Designing a minibinder against a DUF2383 domain-containing protein

The target is a DUF2383 domain-containing protein with this sequence: MQNTNQLQTIELLKELYSRNCDDAIFYRNNSMVMKRILFKVFFERLGAQKASYCNGLKILILDRINSEEFYFNHVKPEEPNKLFINLYRKSILRECNRREKIALSSYCDLLKINTDQDIKHILVTHKKEIQSILKEMRIMGVDKYSV

The starting minibinder has this sequence: MSEREEDEEDAKEALKLLRKLIEETDDDEEIESGMNFVEEMLEDFDAPEEFREEYERIVEEYYARKRR

This is the structural model for those sequences.
């Protein structure tokens, strides 16, 4: 019973790690697809940010489970026919908005659990940065996916 | 325009473009890739049944044409 909270925390940190790795790959792969330089740079920055989050979370997890074995797979998406390229770009922007909202929710949910202060500090830092990204997306119009 | 209205416009455009792809392309793998893209898009939007029915009609017309 007393260790259930710690085990739950570790599993949720692993899920959050996996999400950030998947998001890093998503942004990196799709930065090249964007037509507008504003979106290319934004996706490159987000890719780097999510990769940094993966590294930070990995350290937290490894400090607690004393294991070096993490595995994640990434799959390169196929590019659609050129005829659909504008619809595909719109879907990528819509997906960006969805991913950031889910990420924020995931961090908020984990912060409801009573955890170590070093875990809380990192989660709060990431959460604040995601909130800033969502605000930036609203300014850029990404949250409407119709740009 | 609401997000729902934009989704419906995008669904209509996707179906129009799929018909165009089928007309202009002789490559069955490219057509089938386009079909998969449109189907996935309609699923992602949770598109109203009418859009899914139109998709099904387009696909059936393509395969019927190939059998002849």
């Amino acid at each position: 019973m007393q260790n259930t909270n710690q085990l739950q925390t570790i599993e949720l940190l692993k899920e959050l790690y996996s999400r950030n790795c998947d998001d890093a790959i998503f942004y990196r792969n799709n930065s090249m697809v964007m037509k507008r330089i504003l979106f290319k740079v934004f996706f490159e920055r987000l890719g780097a940010q999510k990769a940094s989050y993966c590294n930070g979370l990995k350290i937290l997890i490894l400090d607690r489970i004393n294991s070096e074995e993490f595995y994640f797979n990434h799959v390169k998406p196929e590019e659609p026919n050129k005829l659909f390229i504008n619809l595909y770009r719109k879907s990528i922007l819509r997906e960006c908005n969805r991913r950031e909202k889910i990420a924020l929710s995931s961090y908020c949910d984990l912060l409801k659990i009573n955890t170590d202060q070093d875990i809380k500090h990192i989660l709060v830092t990431h959460k604040k940065e995601i909130q800033s990204i969502l605000k930036e997306m609203r300014i850029m119009g990404v949250d409407k996916y119709s740009v | 325009m609401s997000e729902r209205e934009e989704d419906e416009e995008d669904a209509k455009e996707a179906l129009k473009l799929l018909r165009k792809l089928i007309e202009e392309t002789d490559d069955d793998e490219e057509i089938e890739s386009g079909m998969n893209f449109v189907e996935e898009m309609l699923e992602d939007f949770d598109a109203p049944e009418e859009f899914r029915e139109e998709y099904e009609r387009i696909v059936e017309e393509y395969y019927a044409r190939k059998r002849r």

All structures here are generated by computation, and every effect on binding is predicted from those modelled interfaces rather than measured.

Trial 1. What happens when the binder's first helix takes the swaps A14S and L17I?

Result: The modelled interface deteriorates sharply, and the starting design remains the incumbent, the best design so far. Binder Leu17 originally rests against target Leu83 and Phe84, while binder Ala14 grazes target Phe84 and Leu87. The variant cannot be placed reliably on the target. A polar serine may suit this greasy patch poorly, or isoleucine may branch too near the backbone, but the two effects cannot be separated.

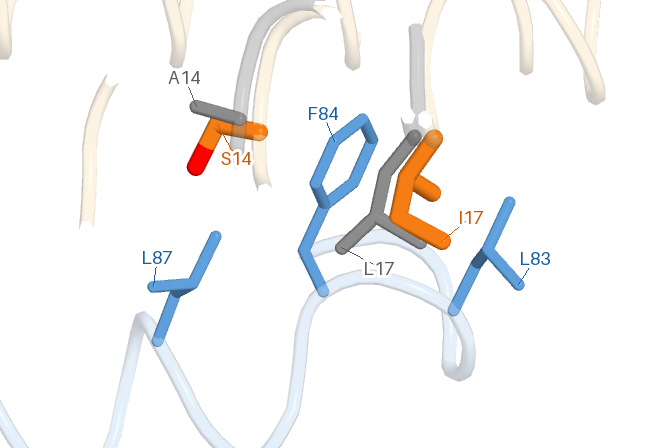
L17I and A14S are overlaid on the earlier pose, with old side chains gray, new ones orange, and target Leu83, Phe84 and Leu87 blue. Each close-up shows one of several predicted models, with close polar atoms joined by dashes; the discussion ignores those that don't recur across predictions.

Trial 2. How does the design respond to L18W, also in the first helix?

Result: There is a large deterioration in the modelled interface. Binder Leu18 makes only glancing contact with target Phe84, and with tryptophan there the complex has no dependable arrangement. An aromatic neighbour does not guarantee room for another ring system, and the bulky indole may crowd either the target or the binder's own helices.

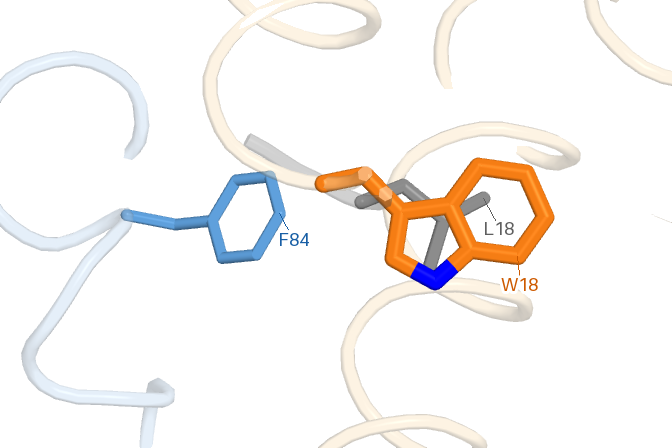
L18W is shown beside target Phe84.

Trial 3. What about L18E together with F37W in the second helix?

Result: The modelled interface deteriorates greatly. In the incumbent, binder Phe37 nestles among target Pro80, Phe84, Leu87 and Tyr88, and binder Leu18 skims target Phe84. The variant has no trustworthy placement. Glutamate brings a charge to a nonpolar spot and tryptophan enlarges a closely surrounded ring, so either could be responsible.

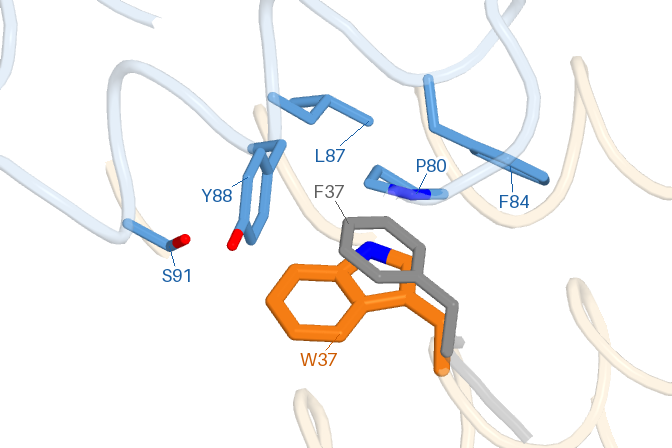
F37W is overlaid on the earlier pose among target Pro80, Phe84, Leu87, Tyr88 and Ser91.

Trial 4. What does D7N, from acid to amide in the first helix, do?

Result: The modelled interface improves, and D7N is carried forward in a new incumbent. Binder Asp7 forms a salt bridge with target Arg94, whereas the neutral Asn7 only brushes that arginine. These contacts do not explain the gain. One possibility is that removing a charge eases repulsion along this very acidic stretch of the binder.

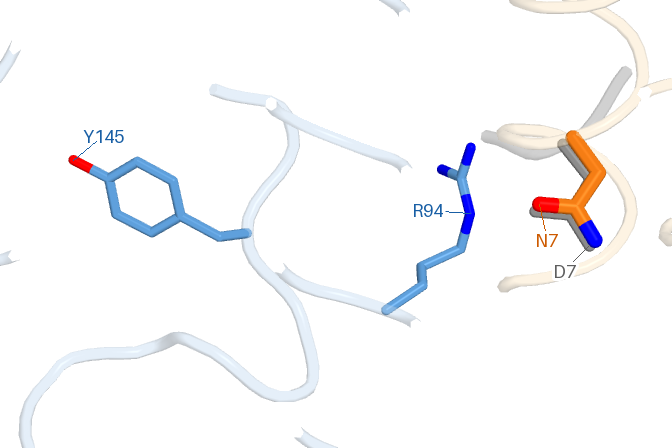
D7N appears with target Arg94 and Tyr145.

Trial 5. What does the same chemical change do in a binder loop, as D46N?

Result: The modelled interface is essentially unchanged, and the swap is not kept. Neither Asp46 nor Asn46 of the binder holds a lasting contact with the target, which probably explains why the charge matters little here.

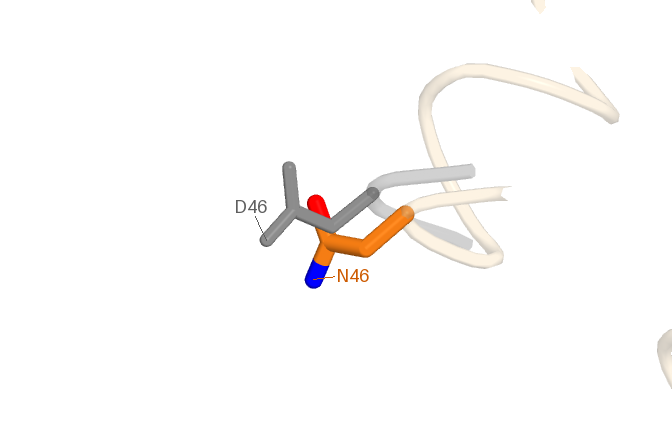
D46N is shown with no target residue near enough to draw.

Trial 6. How does D10E, which lengthens an acidic side chain in the first helix, fare?

Result: The modelled interface deteriorates severely. In the incumbent, binder Asp10 lies against target Leu87 and forms salt bridges with target Lys90 and Arg94. Glutamate keeps the charge, yet no reliable binding position emerges. This suggests that reach matters as well as charge, since an extra methylene could carry the carboxylate out of line with its partners.

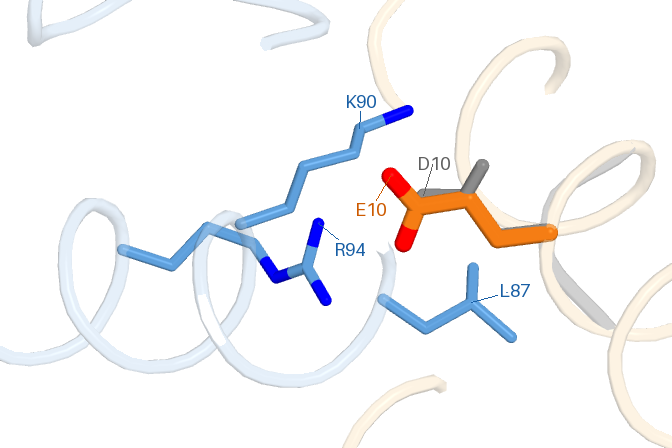
D10E is overlaid on the earlier pose near target Leu87, Lys90 and Arg94.

Trial 7. What follows from L18Y and L21S, both in the first helix?

Result: A steep deterioration of the modelled interface follows. Binder Leu18 now sits against target Phe84 in the incumbent, and binder Leu21 covers target Asn81, Leu83 and Phe84. Where the variant would sit is uncertain. Serine offers much less nonpolar surface and tyrosine adds bulk, and either or both could spoil the fit around target Phe84.

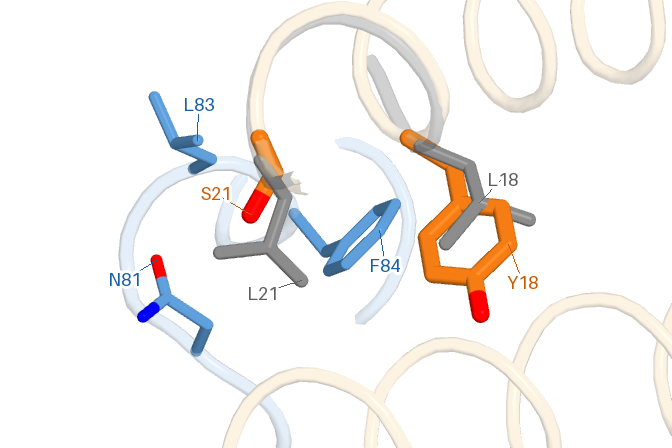
L21S and L18Y are overlaid on the earlier pose beside target Asn81, Leu83 and Phe84.

Trial 8. What if E6D in the first helix is paired with F37Y in the second?

Result: The modelled interface deteriorates markedly. Binder Glu6 has a salt bridge to target Lys90, and Asp6 keeps it while adding one to target Arg94. Binder Tyr37 still meets target Pro80 and Phe84 but loses the contacts that phenylalanine makes with Leu87 and Tyr88. Elsewhere, binder Leu18, Leu21 and Phe45 lose their packing against target Phe84, Asn81 and Arg94, respectively. The added hydroxyl plausibly shifts the hydrophobic face in a way the new salt bridge cannot offset, although neither swap is tested alone.

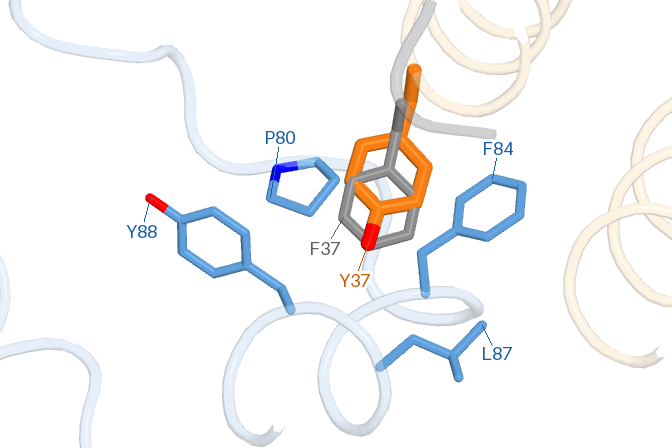
F37Y is shown among target Pro80, Phe84, Leu87 and Tyr88.

Trial 9. What comes of S33K in the second helix?

Result: This swap improves the modelled interface and joins D7N in the incumbent. The short binder Ser33 scarcely reaches target Glu78 and Pro80, whereas Lys33 lies against Glu78. The longer side chain probably spans the gap to this target loop. Its positive charge may also suit the acidic target residues Glu78 and Glu79, though no salt bridge is seen.

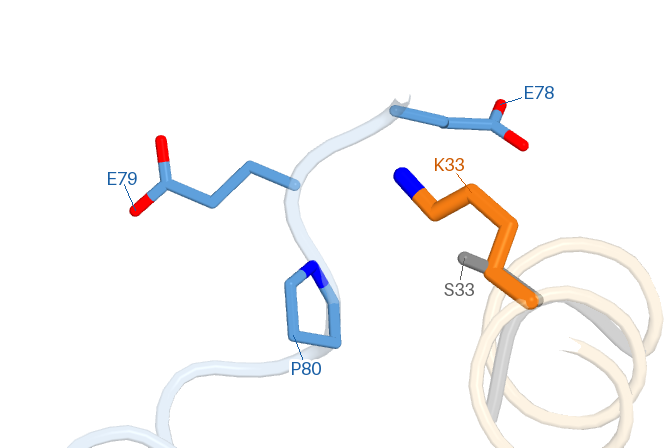
S33K appears beside target Glu78, Glu79 and Pro80.

Trial 10. How does the first helix take L21V?

Result: The modelled interface deteriorates heavily. Binder Leu21 contacts target Asn81 and Phe84 in the incumbent, while the valine variant finds no convincing position. Valine is still hydrophobic, so greasiness alone seems insufficient. Like the serine tried here earlier, it is shorter than leucine and less favorable in a helix.

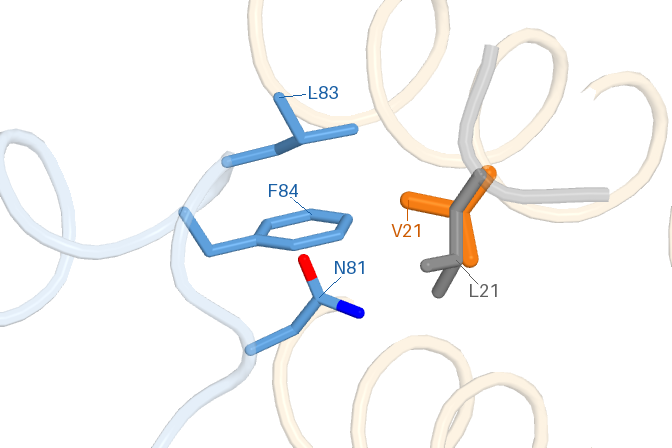
L21V is shown with target Asn81, Leu83 and Phe84.

Trial 11. What is the effect of E3Q in the first helix with D44E in the second?

Result: The modelled interface improves, and both swaps enter the incumbent alongside D7N and S33K. Binder Glu3 hydrogen-bonds to target Ser146, while Gln3 bonds to that residue's backbone and also rests against it. Binder Asp44 only grazes target Val147, but Glu44 settles against Val147 and Arg94 and forms a salt bridge with the arginine. Binder Asp10 meanwhile loses its own bridge to target Arg94. Extra reach appears useful at binder position 44, but the credit belongs to the pair.

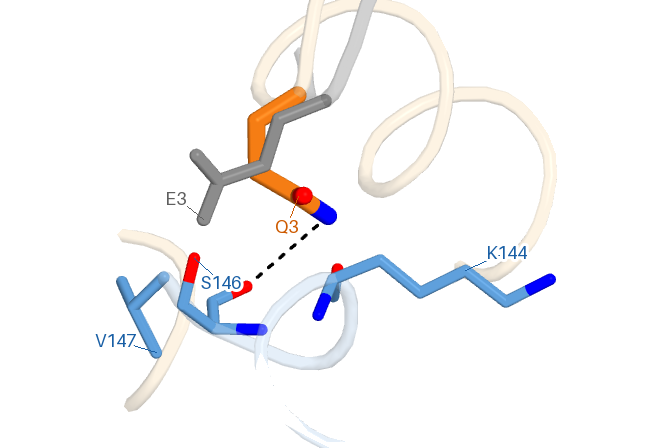
E3Q is shown near target Lys144, Ser146 and Val147.

Trial 12. What happens when G34A adds a methyl group to the second helix?

Result: The modelled interface holds about level, so the incumbent stays. Binder Gly34 has only a faint contact with target Phe84. Ala34 presses against that residue, but binder Leu18 and Leu21 lose their packing with it. The new contact seems to come at the expense of existing ones.

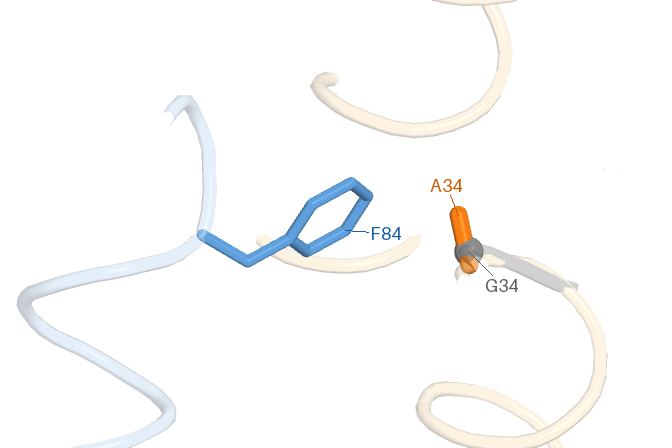
G34A appears next to target Phe84.

Trial 13. How does M41L in the second helix compare?

Result: Little changes in the quality of the modelled interface, and the swap is dropped. Binder Met41 leans on target Leu87, whereas Leu41 merely brushes target Arg94. A hydrogen bond that binder Asn7 makes to the backbone of target Ser146 in the incumbent also disappears. The contacts leave it unclear why these losses cost so little.

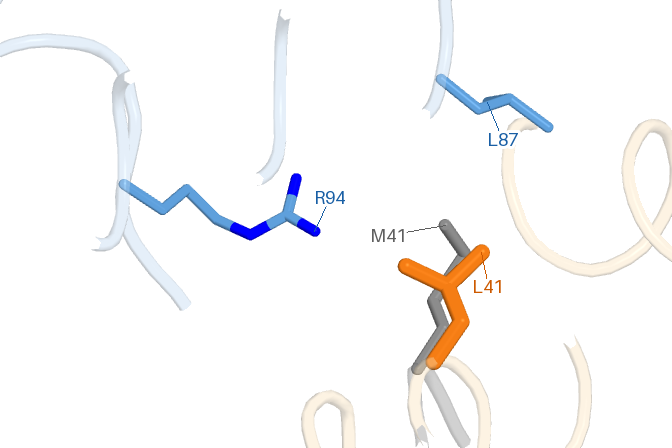
M41L is shown with target Leu87 and Arg94.

Trial 14. What do N7V and L17P do together in the first helix?

Result: They make the modelled interface deteriorate drastically. In the incumbent, binder Asn7 bonds to the backbone of target Ser146 and binder Leu17 lies against target Phe84. The variant yields no credible bound arrangement. Valine's side chain cannot form hydrogen bonds, and proline tends to break a helix, so both are plausible causes.

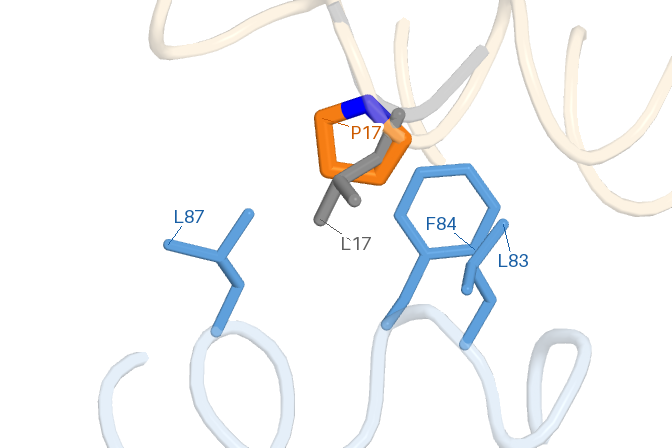
L17P is overlaid on the earlier pose beside target Leu83, Phe84 and Leu87.

Trial 15. What if M41L is combined with R67G in the third helix?

Result: The modelled interface comes out much the same, and neither swap is kept. Binder Leu41 again trades methionine's contact with target Leu87 for a light touch on target Arg94. Binder position 67 has no persistent contact with the target as either arginine or glycine, consistent with an outcome like that of M41L alone.

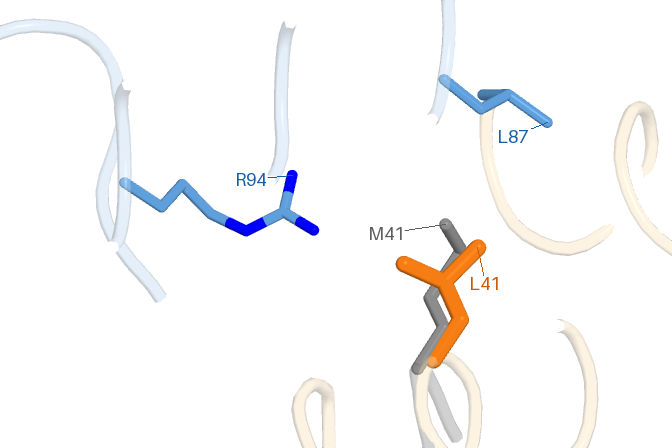
M41L appears near target Leu87 and Arg94.

Trial 16. What happens with F37I, from aromatic to aliphatic in the second helix?

Result: The modelled interface deteriorates sharply, and the incumbent stands. Binder Phe37 spans target Pro80, Phe84, Leu87 and Tyr88, while the isoleucine variant cannot be positioned with any certainty. Taken with the tryptophan and tyrosine variants, which each carry a second swap, this suggests that the site prefers a flat, nonpolar ring of phenylalanine's size.

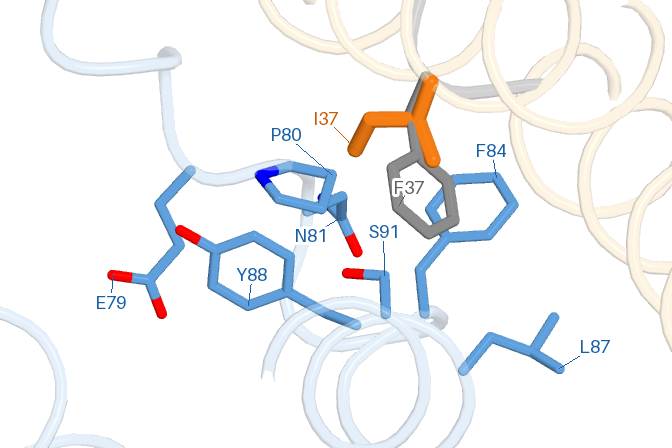
F37I is overlaid on the earlier pose among target residues including Pro80, Phe84, Leu87 and Tyr88.

The best design overall comes from trial 11 and carries E3Q, D7N, S33K and D44E. Its interface is modelled with confidence and improves greatly on the starting one.

Its sequence is: MSQREENEEDAKEALKLLRKLIEETDDDEEIEKGMNFVEEMLEEFDAPEEFREEYERIVEEYYARKRR

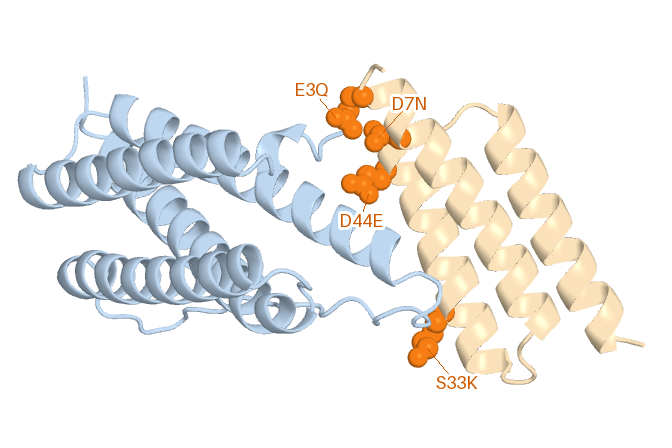
The whole final complex shows the target in pale blue and the binder in pale orange, with side chains that differ from the start as orange spheres.

What does this target want from a binder? The predictions favor a closely fitted hydrophobic face over target Pro80, Leu83, Phe84, Leu87 and Tyr88. The binder supplies it with Phe37 and with Leu17, Leu18 and Leu21, supported by Val38 and Met41. Single swaps argue for phenylalanine at position 37 and leucine at 18 and 21, while the case for Leu17 rests on paired swaps. Binder position 41 also tolerates leucine, and position 34 accepts glycine or alanine.

Around that face, the predictions favor polar side chains of suitable length. Binder Asp10 provides a short acid for target Lys90, and binder Lys33 reaches target Glu78. The neutral amide of binder Asn7 bonds to the backbone of target Ser146. Binder Gln3 and Glu44 are favored as a pair, the first meeting target Ser146 and the second target Arg94 and Val147.

The predictions weigh against resizing the central hydrophobic side chains or lengthening binder Asp10 and, less directly, against putting polar groups or proline into the hydrophobic face. An added contact or salt bridge is not favored when it comes with lost packing around target Phe84.